# A nanobody against S100-A13, mutation by mutation

Our target was S100-A13, a small calcium-binding protein of the S100 family. The site took in its N-terminal tail, the helix that follows, and part of a second helix.

Here is the target: MAAAAEPLTELEVAIETVVTTFFTFAGQEGRKGSLSINEFKELATQQLPHLLKDVGSLDEKMRSLDVNQDSELKFNEYWRLIGELAKEIRKEKALEIRKK

And here is the starting nanobody: QVQLQESGGGLVQAGGSLRLSCAASEHKVVINAAGWFRQAPGKEREFVAAIRTIYGSTYYADSVKGRFTISRDNAKRTQYLQMSSLKPEDTAVYYCAAAKLTYYEDDEANYDYWGQGTQVTVSS

Backbone model:
Amino acid sequence: MAAAAEPLTELEVAIETVVTTFFTFAGQEGRKGSLSINEFKELATQQLPHLLKDVGSLDEKMRSLDVNQDSELKFNEYWRLIGELAKEIRKEKALEIRKK
Amino acid sequence: QVQLQESGGGLVQAGGSLRLSCAASEHKVVINAAGWFRQAPGKEREFVAAIRTIYGSTYYADSVKGRFTISRDNAKRTQYLQMSSLKPEDTAVYYCAAAKLTYYEDDEANYDYWGQGTQVTVSS
Repeated sequence: MAAAAEPLTELEVAIETVVTTFFTFAGQEGRKGSLSINEFKELATQQLPHLLKDVGSLDEKMRSLDVNQDSELKFNEYWRLIGELAKEIRKEKALEIRKK
Repeated sequence: QVQLQESGGGLVQAGGSLRLSCAASEHKVVINAAGWFRQAPGKEREFVAAIRTIYGSTYYADSVKGRFTISRDNAKRTQYLQMSSLKPEDTAVYYCAAAKLTYYEDDEANYDYWGQGTQVTVSS
């Protein structure tokens, strides 16, 4: 049992939020612990509207992440999406720096 | 959009125990922390205990450390406060709360959803 006297750091909370978001949307239909295509779209539209695009793009994104093509994303596949988004944010920052 | 309901309050003798429960309505809101606060007559509401929903770390006010235990069942969206070795000074209305995002679990200003409260009375 953790008896922490200090709060989590900002980065730790950020990581926790990524995990909490997955479990908030996963398991409402289909298998528990994974995101169906509908759950993925709901997560994307509610939580990532600016980093992800329209429904057609979401279908392509789902297919690229779904390694075994069972139409569900497990946590590891979802985590790859998070990494792709982080790389896109880094890319935008690199472009901003070059303009200076 | 998140509705919280406490239960389990009541009258108990000093030295006794009670277990409070707080159930949340079904929701798609991301919740990172769950907490309990209390308000005694004539006093300001104060922090009692909190738990992070995924990380699982727990936090307690000094006045309840060692006597109270917070826990959570994420599948049921329910948090619990096990109170032991109760004292008359623990008499208060106990409120459950949930936070969408907080860095400081003991700061009530960061909690977004609140229950209506349940009375706990500890007699001597």

Residues are numbered sequentially along each chain, with no antibody numbering scheme. Every structure and binding outcome you will meet was predicted by computer, and none was measured. Each mutant was built from, and compared with, the best design so far, which I'll call the working design.

## V30H

The V30H form of the binder was predicted to grip the target less tightly. In CDR1, Val30 had rested against the target's Thr20, Thr21 and Thr24, whereas the histidine mutant could not be placed reliably. Threonines offer methyl groups that suit a compact valine, and a larger, polar ring probably fitted them poorly.

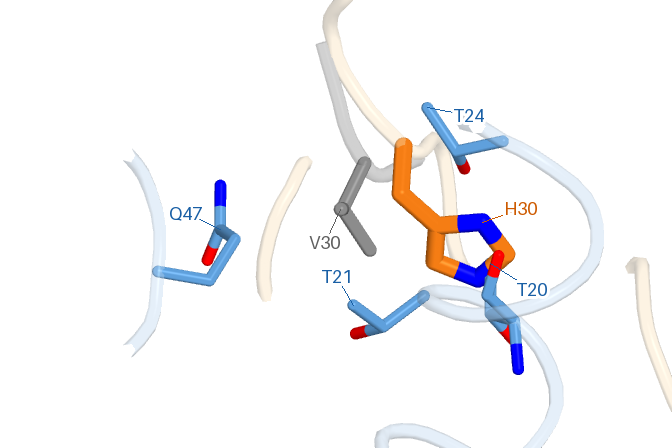
V30H laid onto the earlier pose beside the target's Thr20, Thr21 and Thr24, with the old side chain gray, the new one orange and target residues blue. The close-ups each come from a single predicted structure, whose polar contacts are dashed; some don't hold up in repeat predictions, and the text doesn't count them.

## N32L

The N32L mutant was expected to bind less avidly than the working design. Asn32, also in CDR1, had hydrogen-bonded to the target's Thr17 and Thr20, and with leucine there was no trustworthy pose. Leucine is similar in size but has no amide, so the missing hydrogen bonds were the likely cost.

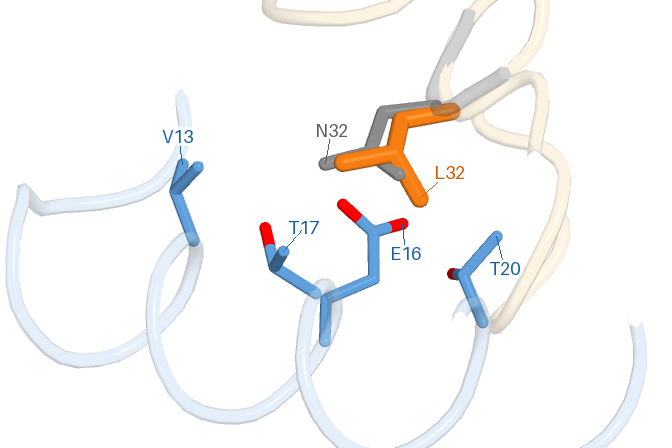
N32L laid onto the earlier pose, near the target's Glu16, Thr17 and Thr20.

## T102G

The thing to know about T102G is that it strengthened the predicted interaction. Thr102 in CDR3 had only grazed the target's Val13, and glycine made no lasting contact.

The gains came elsewhere. The binder's Leu101 now met the target's Val13, Ile54 reached Phe23, and Asn32 leaned on Glu16, although the binder's Tyr55 lost a backbone hydrogen bond to Glu16. Perhaps glycine's flexibility let the loops settle closer. This mutant became the working design.

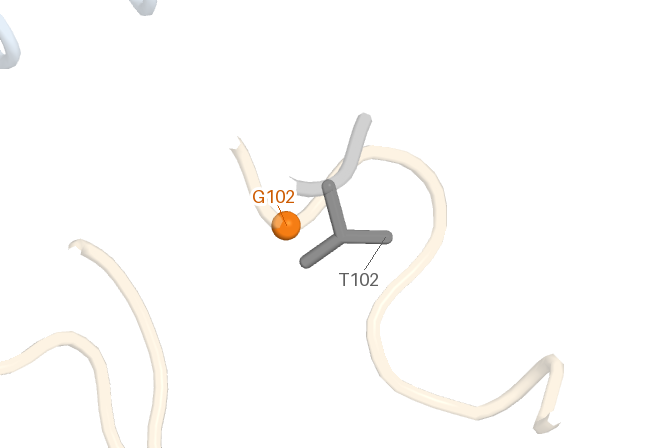
T102G, with no target residue close enough to be drawn.

## N32T/I54L/L101R

With N32T/I54L/L101R, the modelled association seemed to deteriorate sharply, and no dependable pose emerged. Asn32 had bonded to the target's Thr17 and Thr20, Ile54 in CDR2 had lain against Thr20 and Phe23, and Leu101 had covered Val13. A shorter polar group, a differently branched side chain or a charge beside valine could each have hurt, and we cannot separate them.

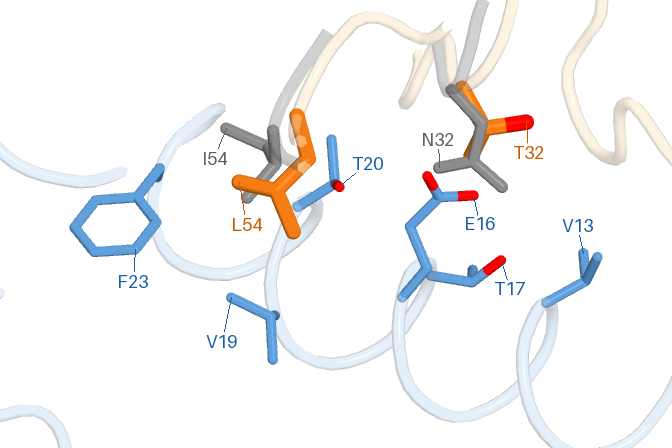
I54L and N32T along the target's helix from Val13 to Phe23.

## K28P/R52N/Y55R

The K28P/R52N/Y55R form was predicted to hold the target far less tightly, and its placement was uncertain. Lys28 in CDR1 had formed a salt bridge with the target's Glu42, Arg52 in CDR2 another with Glu16, and Tyr55 had touched Leu8. Neither proline nor asparagine can supply such a charge, which may have mattered, but no single mutation could be blamed.

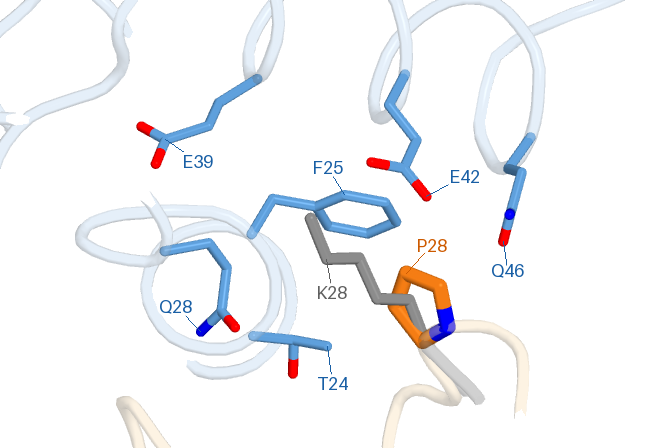
K28P near the target's Phe25, Gln28 and Glu42.

## E105L

The E105L mutant was predicted to bind much less avidly than the working design. Glu105 in CDR3 had merely brushed the target's Pro7 and Leu8. Leucine might seem a natural partner for those nonpolar residues, yet the complex no longer took a convincing pose. The contacts did not explain this; possibly the glutamate supported the loop's shape.

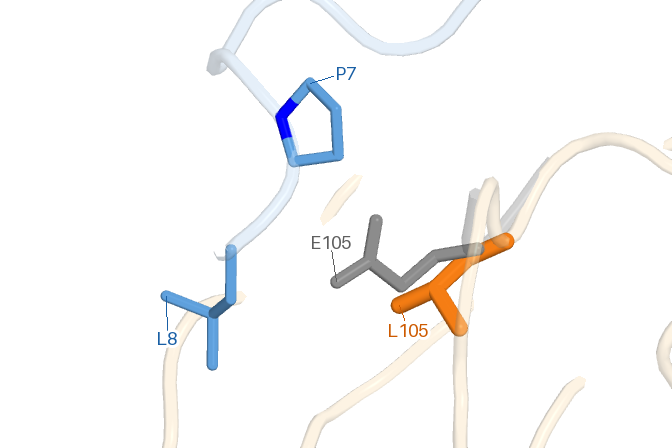
E105L beside the target's Pro7 and Leu8.

## K28S/R52K/T58S

K28S/R52K/T58S greatly weakened the predicted interaction, leaving no reliable pose to inspect. Serine removed the charge that Lys28 had offered the target's Glu42, while Thr58 in CDR2 had only skimmed Ala3 and Ala4. Lysine kept the charge at position 52 but lacked arginine's broad guanidinium group for pairing with the target's Glu16. That was one plausible cause, though it was not isolated.

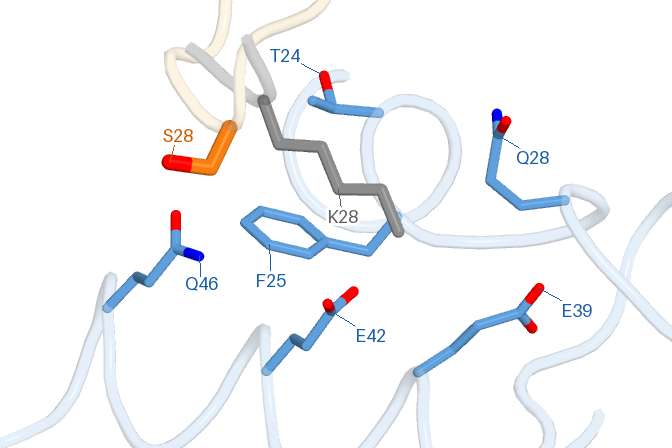
K28S laid onto the earlier pose, near the target's Phe25, Gln28 and Glu42.

## N32L, on the T102G background

With N32L in this setting, the computed association deteriorated badly, and again the binder could not be positioned with confidence. Asn32 had by now been touching the target's Glu16 as well as bonding to Thr17 and Thr20. The same mutation had thus lost ground on both backgrounds, suggesting that this polar spot wanted a hydrogen-bonding partner.

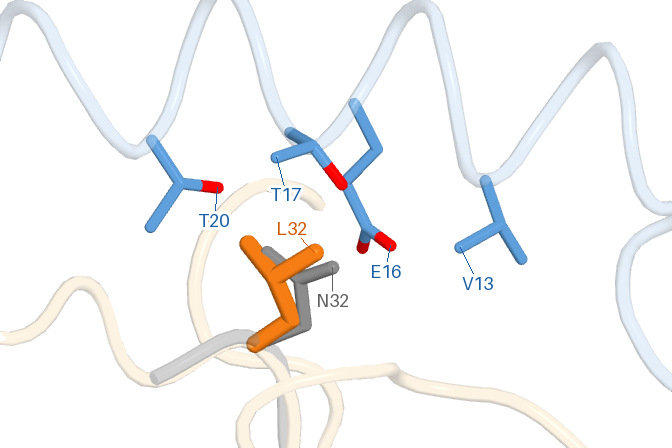
N32L laid onto the earlier pose, facing the target's Val13, Glu16, Thr17 and Thr20.

## Y59W

The Y59W form was predicted to grip less tightly. Tyr59 in CDR2 had lightly touched Glu6 in the target's tail, and tryptophan settled against Ala5 instead. Meanwhile the binder's Val30 lost the target's Thr24, and Arg52 no longer lay against Glu16. The larger ring may have nudged the binder away from better contacts on the helix.

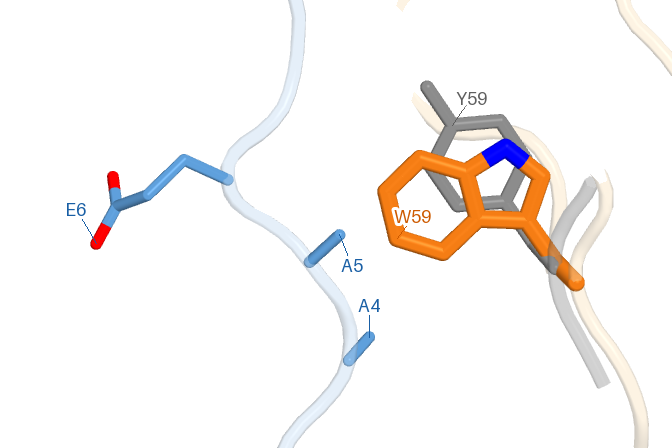
Y59W beside the target's Ala4, Ala5 and Glu6.

## I54V/Y103R/D106I

The I54V/Y103R/D106I mutant was expected to bind more avidly, and it became the working design. In CDR3, Tyr103 had rested on the target's Glu10 and Val13. Arginine kept those contacts, added a salt bridge to Glu10, and hydrogen-bonded to the backbone of Leu8 through both its side chain and its own backbone. A long, positively charged residue suits that mix of nonpolar and acidic neighbours.

Ile106 found the target's Ala4, where aspartate had made no steady contact, and the binder's Tyr104 gained Glu6. Val54 kept the target's Thr20 but not Phe23 in this model, and Arg52 and Tyr55 lost some packing around Leu8 and Glu16. Arg103 made the most visible gains, but the credit belonged to the set.

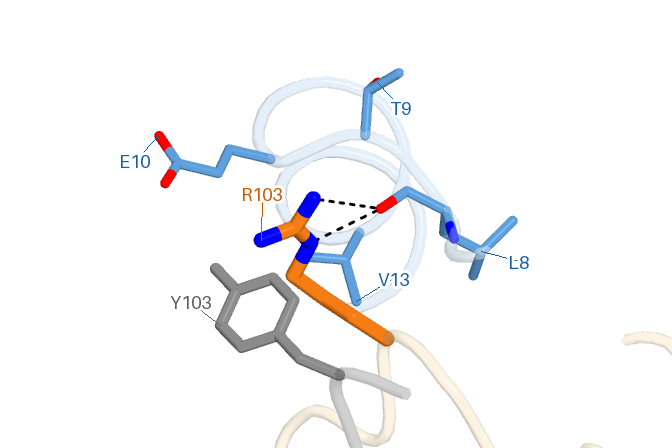
Y103R among the target's Leu8, Thr9, Glu10 and Val13.

## Y104F

What we saw with Y104F was a weaker predicted interaction. Tyr104 in CDR3 had stretched along the target's Ala5, Glu6 and Pro7, while phenylalanine kept only Pro7. The two differ by just a hydroxyl, so that group probably helped hold the ring against the tail.

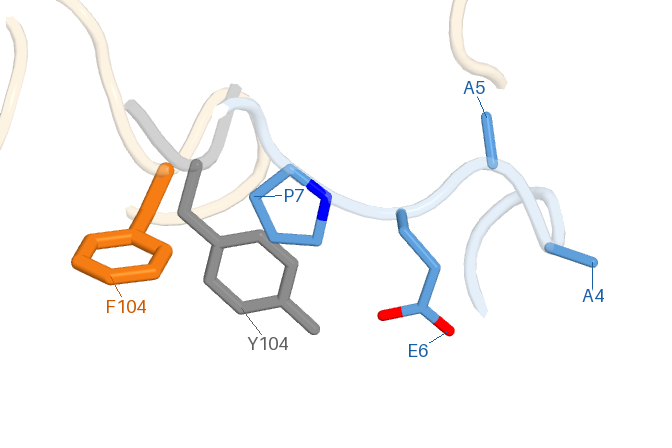
Y104F alongside the target's tail from Ala4 to Pro7.

## R103K

With R103K, the modelled association seemed to hold, and the working design kept arginine. Lysine preserved the salt bridge to the target's Glu10, the contact with Val13 and the backbone-to-backbone bond with Leu8. It gave up the side-chain bond to Leu8 and the packing against Glu10, and the binder's Lys28 left the target's Gln28. A positive charge on a long stem was apparently enough here.

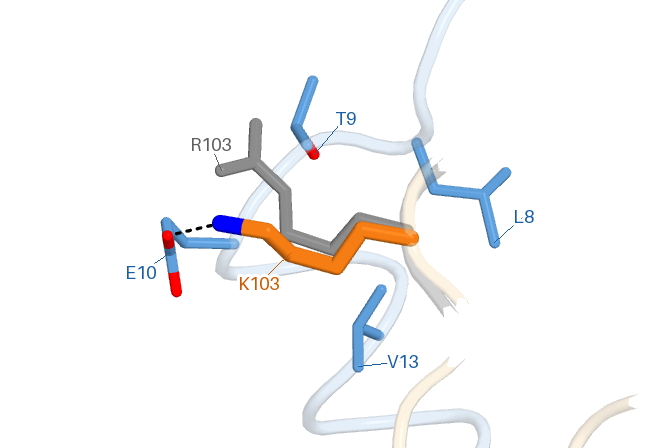
R103K near the target's Leu8, Glu10 and Val13.

## R52Q/L101G/Y104T

The R52Q/L101G/Y104T form was expected to grip far less tightly, and it yielded no credible pose. Glutamine removed the charge facing the target's Glu16, glycine removed the side chain covering Val13, and threonine replaced the ring lying along Ala5 to Pro7. Any of these losses, or all together, could have been responsible.

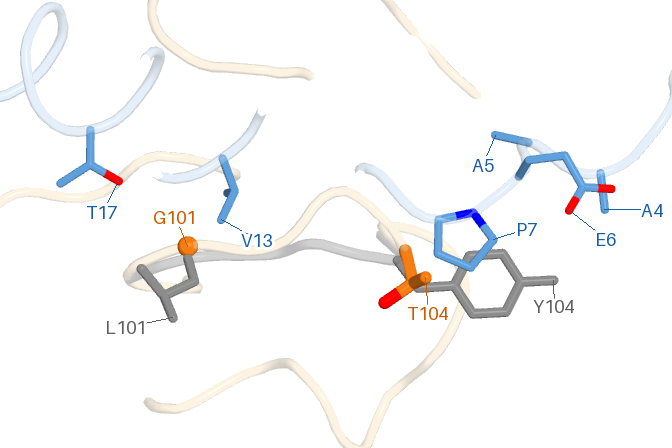
Y104T and L101G laid onto the earlier pose, near the target's Ala4 to Pro7, Val13 and Thr17.

## Y55R

The Y55R mutant was predicted to bind more avidly, and it was carried forward. Tyr55 in CDR2 had by this point no stable contact, and arginine just reached the target's Leu8 and Glu16. The binder's Tyr59 gained Ala4, while Lys28 lost the target's Gln28.

Extra positive charge near Glu16 may have helped, though no new salt bridge appeared. Notice that Y55R had also been part of K28P/R52N/Y55R, so that earlier setback probably came from its companions or the different background.

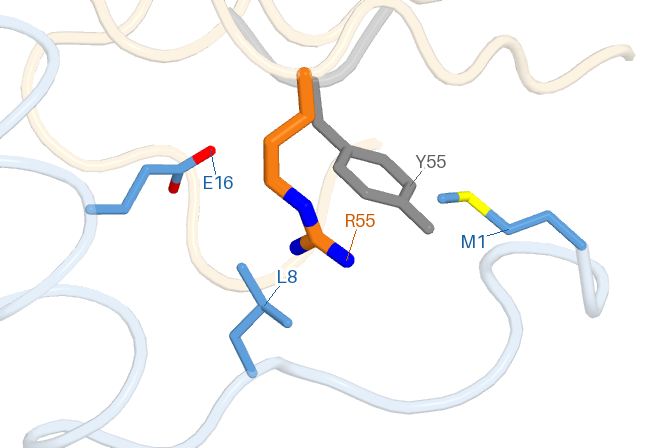
Y55R near the target's Met1, Leu8 and Glu16.

## V54I/Y59W/I106T

V54I/Y59W/I106T weakened the predicted interaction. Valine at 54 now touched both Thr20 and Phe23 of the target, and isoleucine did the same. Thr106, like the isoleucine before it, only skimmed the tail. Tryptophan at 59 traded the target's Ala3 and Ala4 for Ala5, and the binder's Tyr104 lost Glu6. Y59W was the natural suspect, having fared poorly alone, but its companions may have contributed.

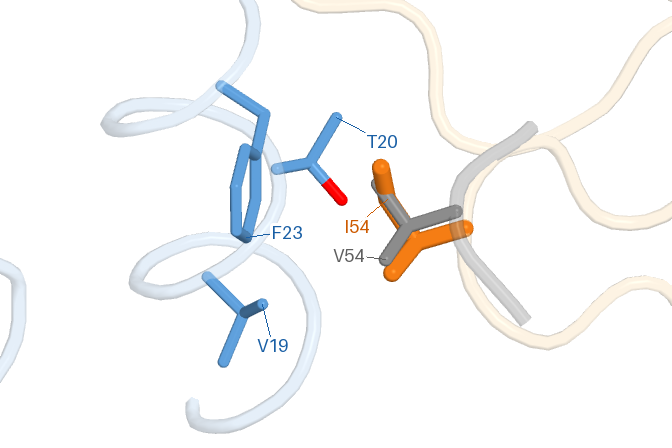
V54I beside the target's Val19, Thr20 and Phe23.

## K28Q

With K28Q, the computed association stayed about the same, so lysine was retained. The binder's new glutamine still lay against the target's Phe25, and it replaced the salt bridge to Glu42 with a hydrogen bond. The charge therefore seemed dispensable, which pointed to position 52, or to the particular choice of proline and serine, in the earlier combinations that changed Lys28.

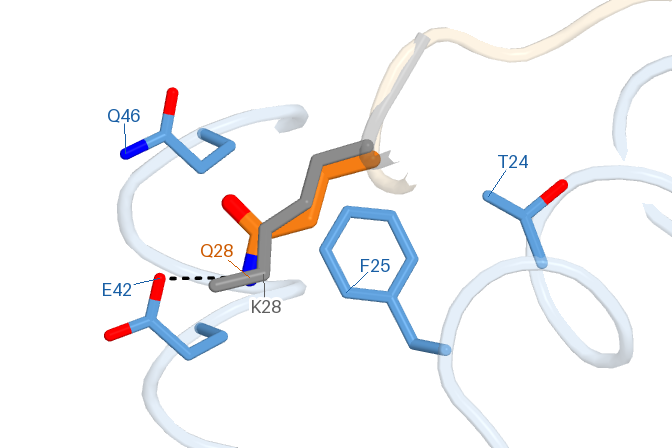
K28Q near the target's Phe25 and Glu42.

## K28Y/Y59I/L101M

The K28Y/Y59I/L101M form was predicted to grip about as tightly, and the working design stayed unchanged. Tyrosine at 28 exchanged the salt bridge for packing against the target's Phe25, Gln28 and Glu42. Methionine covered Val13 as leucine had. Isoleucine at 59 moved from the target's Ala3 and Ala4 to Ala5, just as tryptophan had, so tryptophan's trouble was more plausibly its bulk than that shift. Offsetting effects could not be excluded.

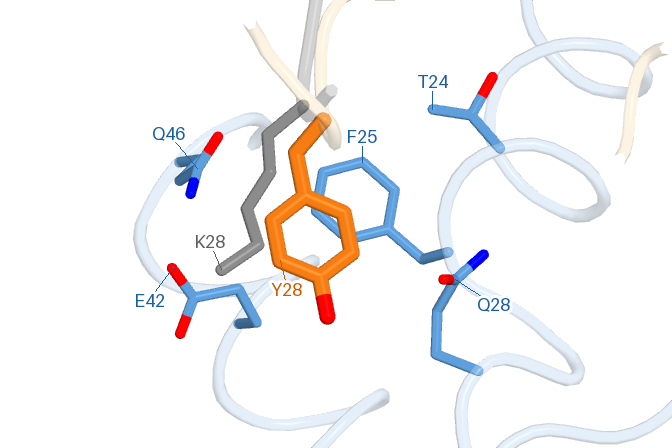
K28Y beside the target's Phe25, Gln28 and Glu42.

## What this target wants

The best design carried I54V, Y55R, T102G, Y103R and D106I. It was predicted to bind far better than the starting nanobody, with a confidently modelled interface.

Here is its sequence: QVQLQESGGGLVQAGGSLRLSCAASEHKVVINAAGWFRQAPGKEREFVAAIRTVRGSTYYADSVKGRFTISRDNAKRTQYLQMSSLKPEDTAVYYCAAAKLGRYEIDEANYDYWGQGTQVTVSS

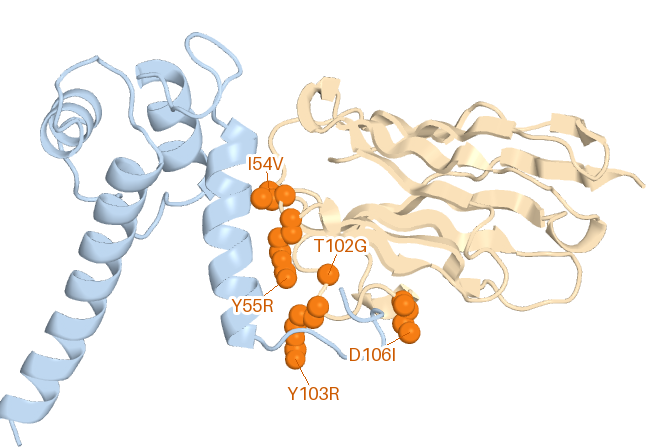
The whole final complex, with the target pale blue, the binder pale orange and the side chains that differ from the start as orange spheres.

So what did the predictions favor? Along the helix, they favored a compact valine at binder position 30 against the target's Thr20, Thr21 and Thr24, and asparagine at 32 bonding to Thr17 and Thr20. Nonpolar side chains suited 54, against Thr20 and Phe23, and 101, against Val13.

Facing the target's glutamates, they favored positive charge: arginine at 52 for Glu16, another nearby at 55, and arginine or lysine at 103 for Glu10. Arg52 was never changed alone, but every mutant that replaced it fared far worse. Position 28 was more forgiving, accepting glutamine and, in combination, tyrosine.

Toward the tail, they favored glycine at 102 and tyrosine at 104, whose hydrogen bond to the backbone of the target's Ala5 in the final model may explain its edge over phenylalanine.

The predictions argued against histidine at 30, leucine at 32, tryptophan at 59 and phenylalanine at 104. They also warned against swapping Glu105 for leucine, however little that glutamate appeared to touch the target.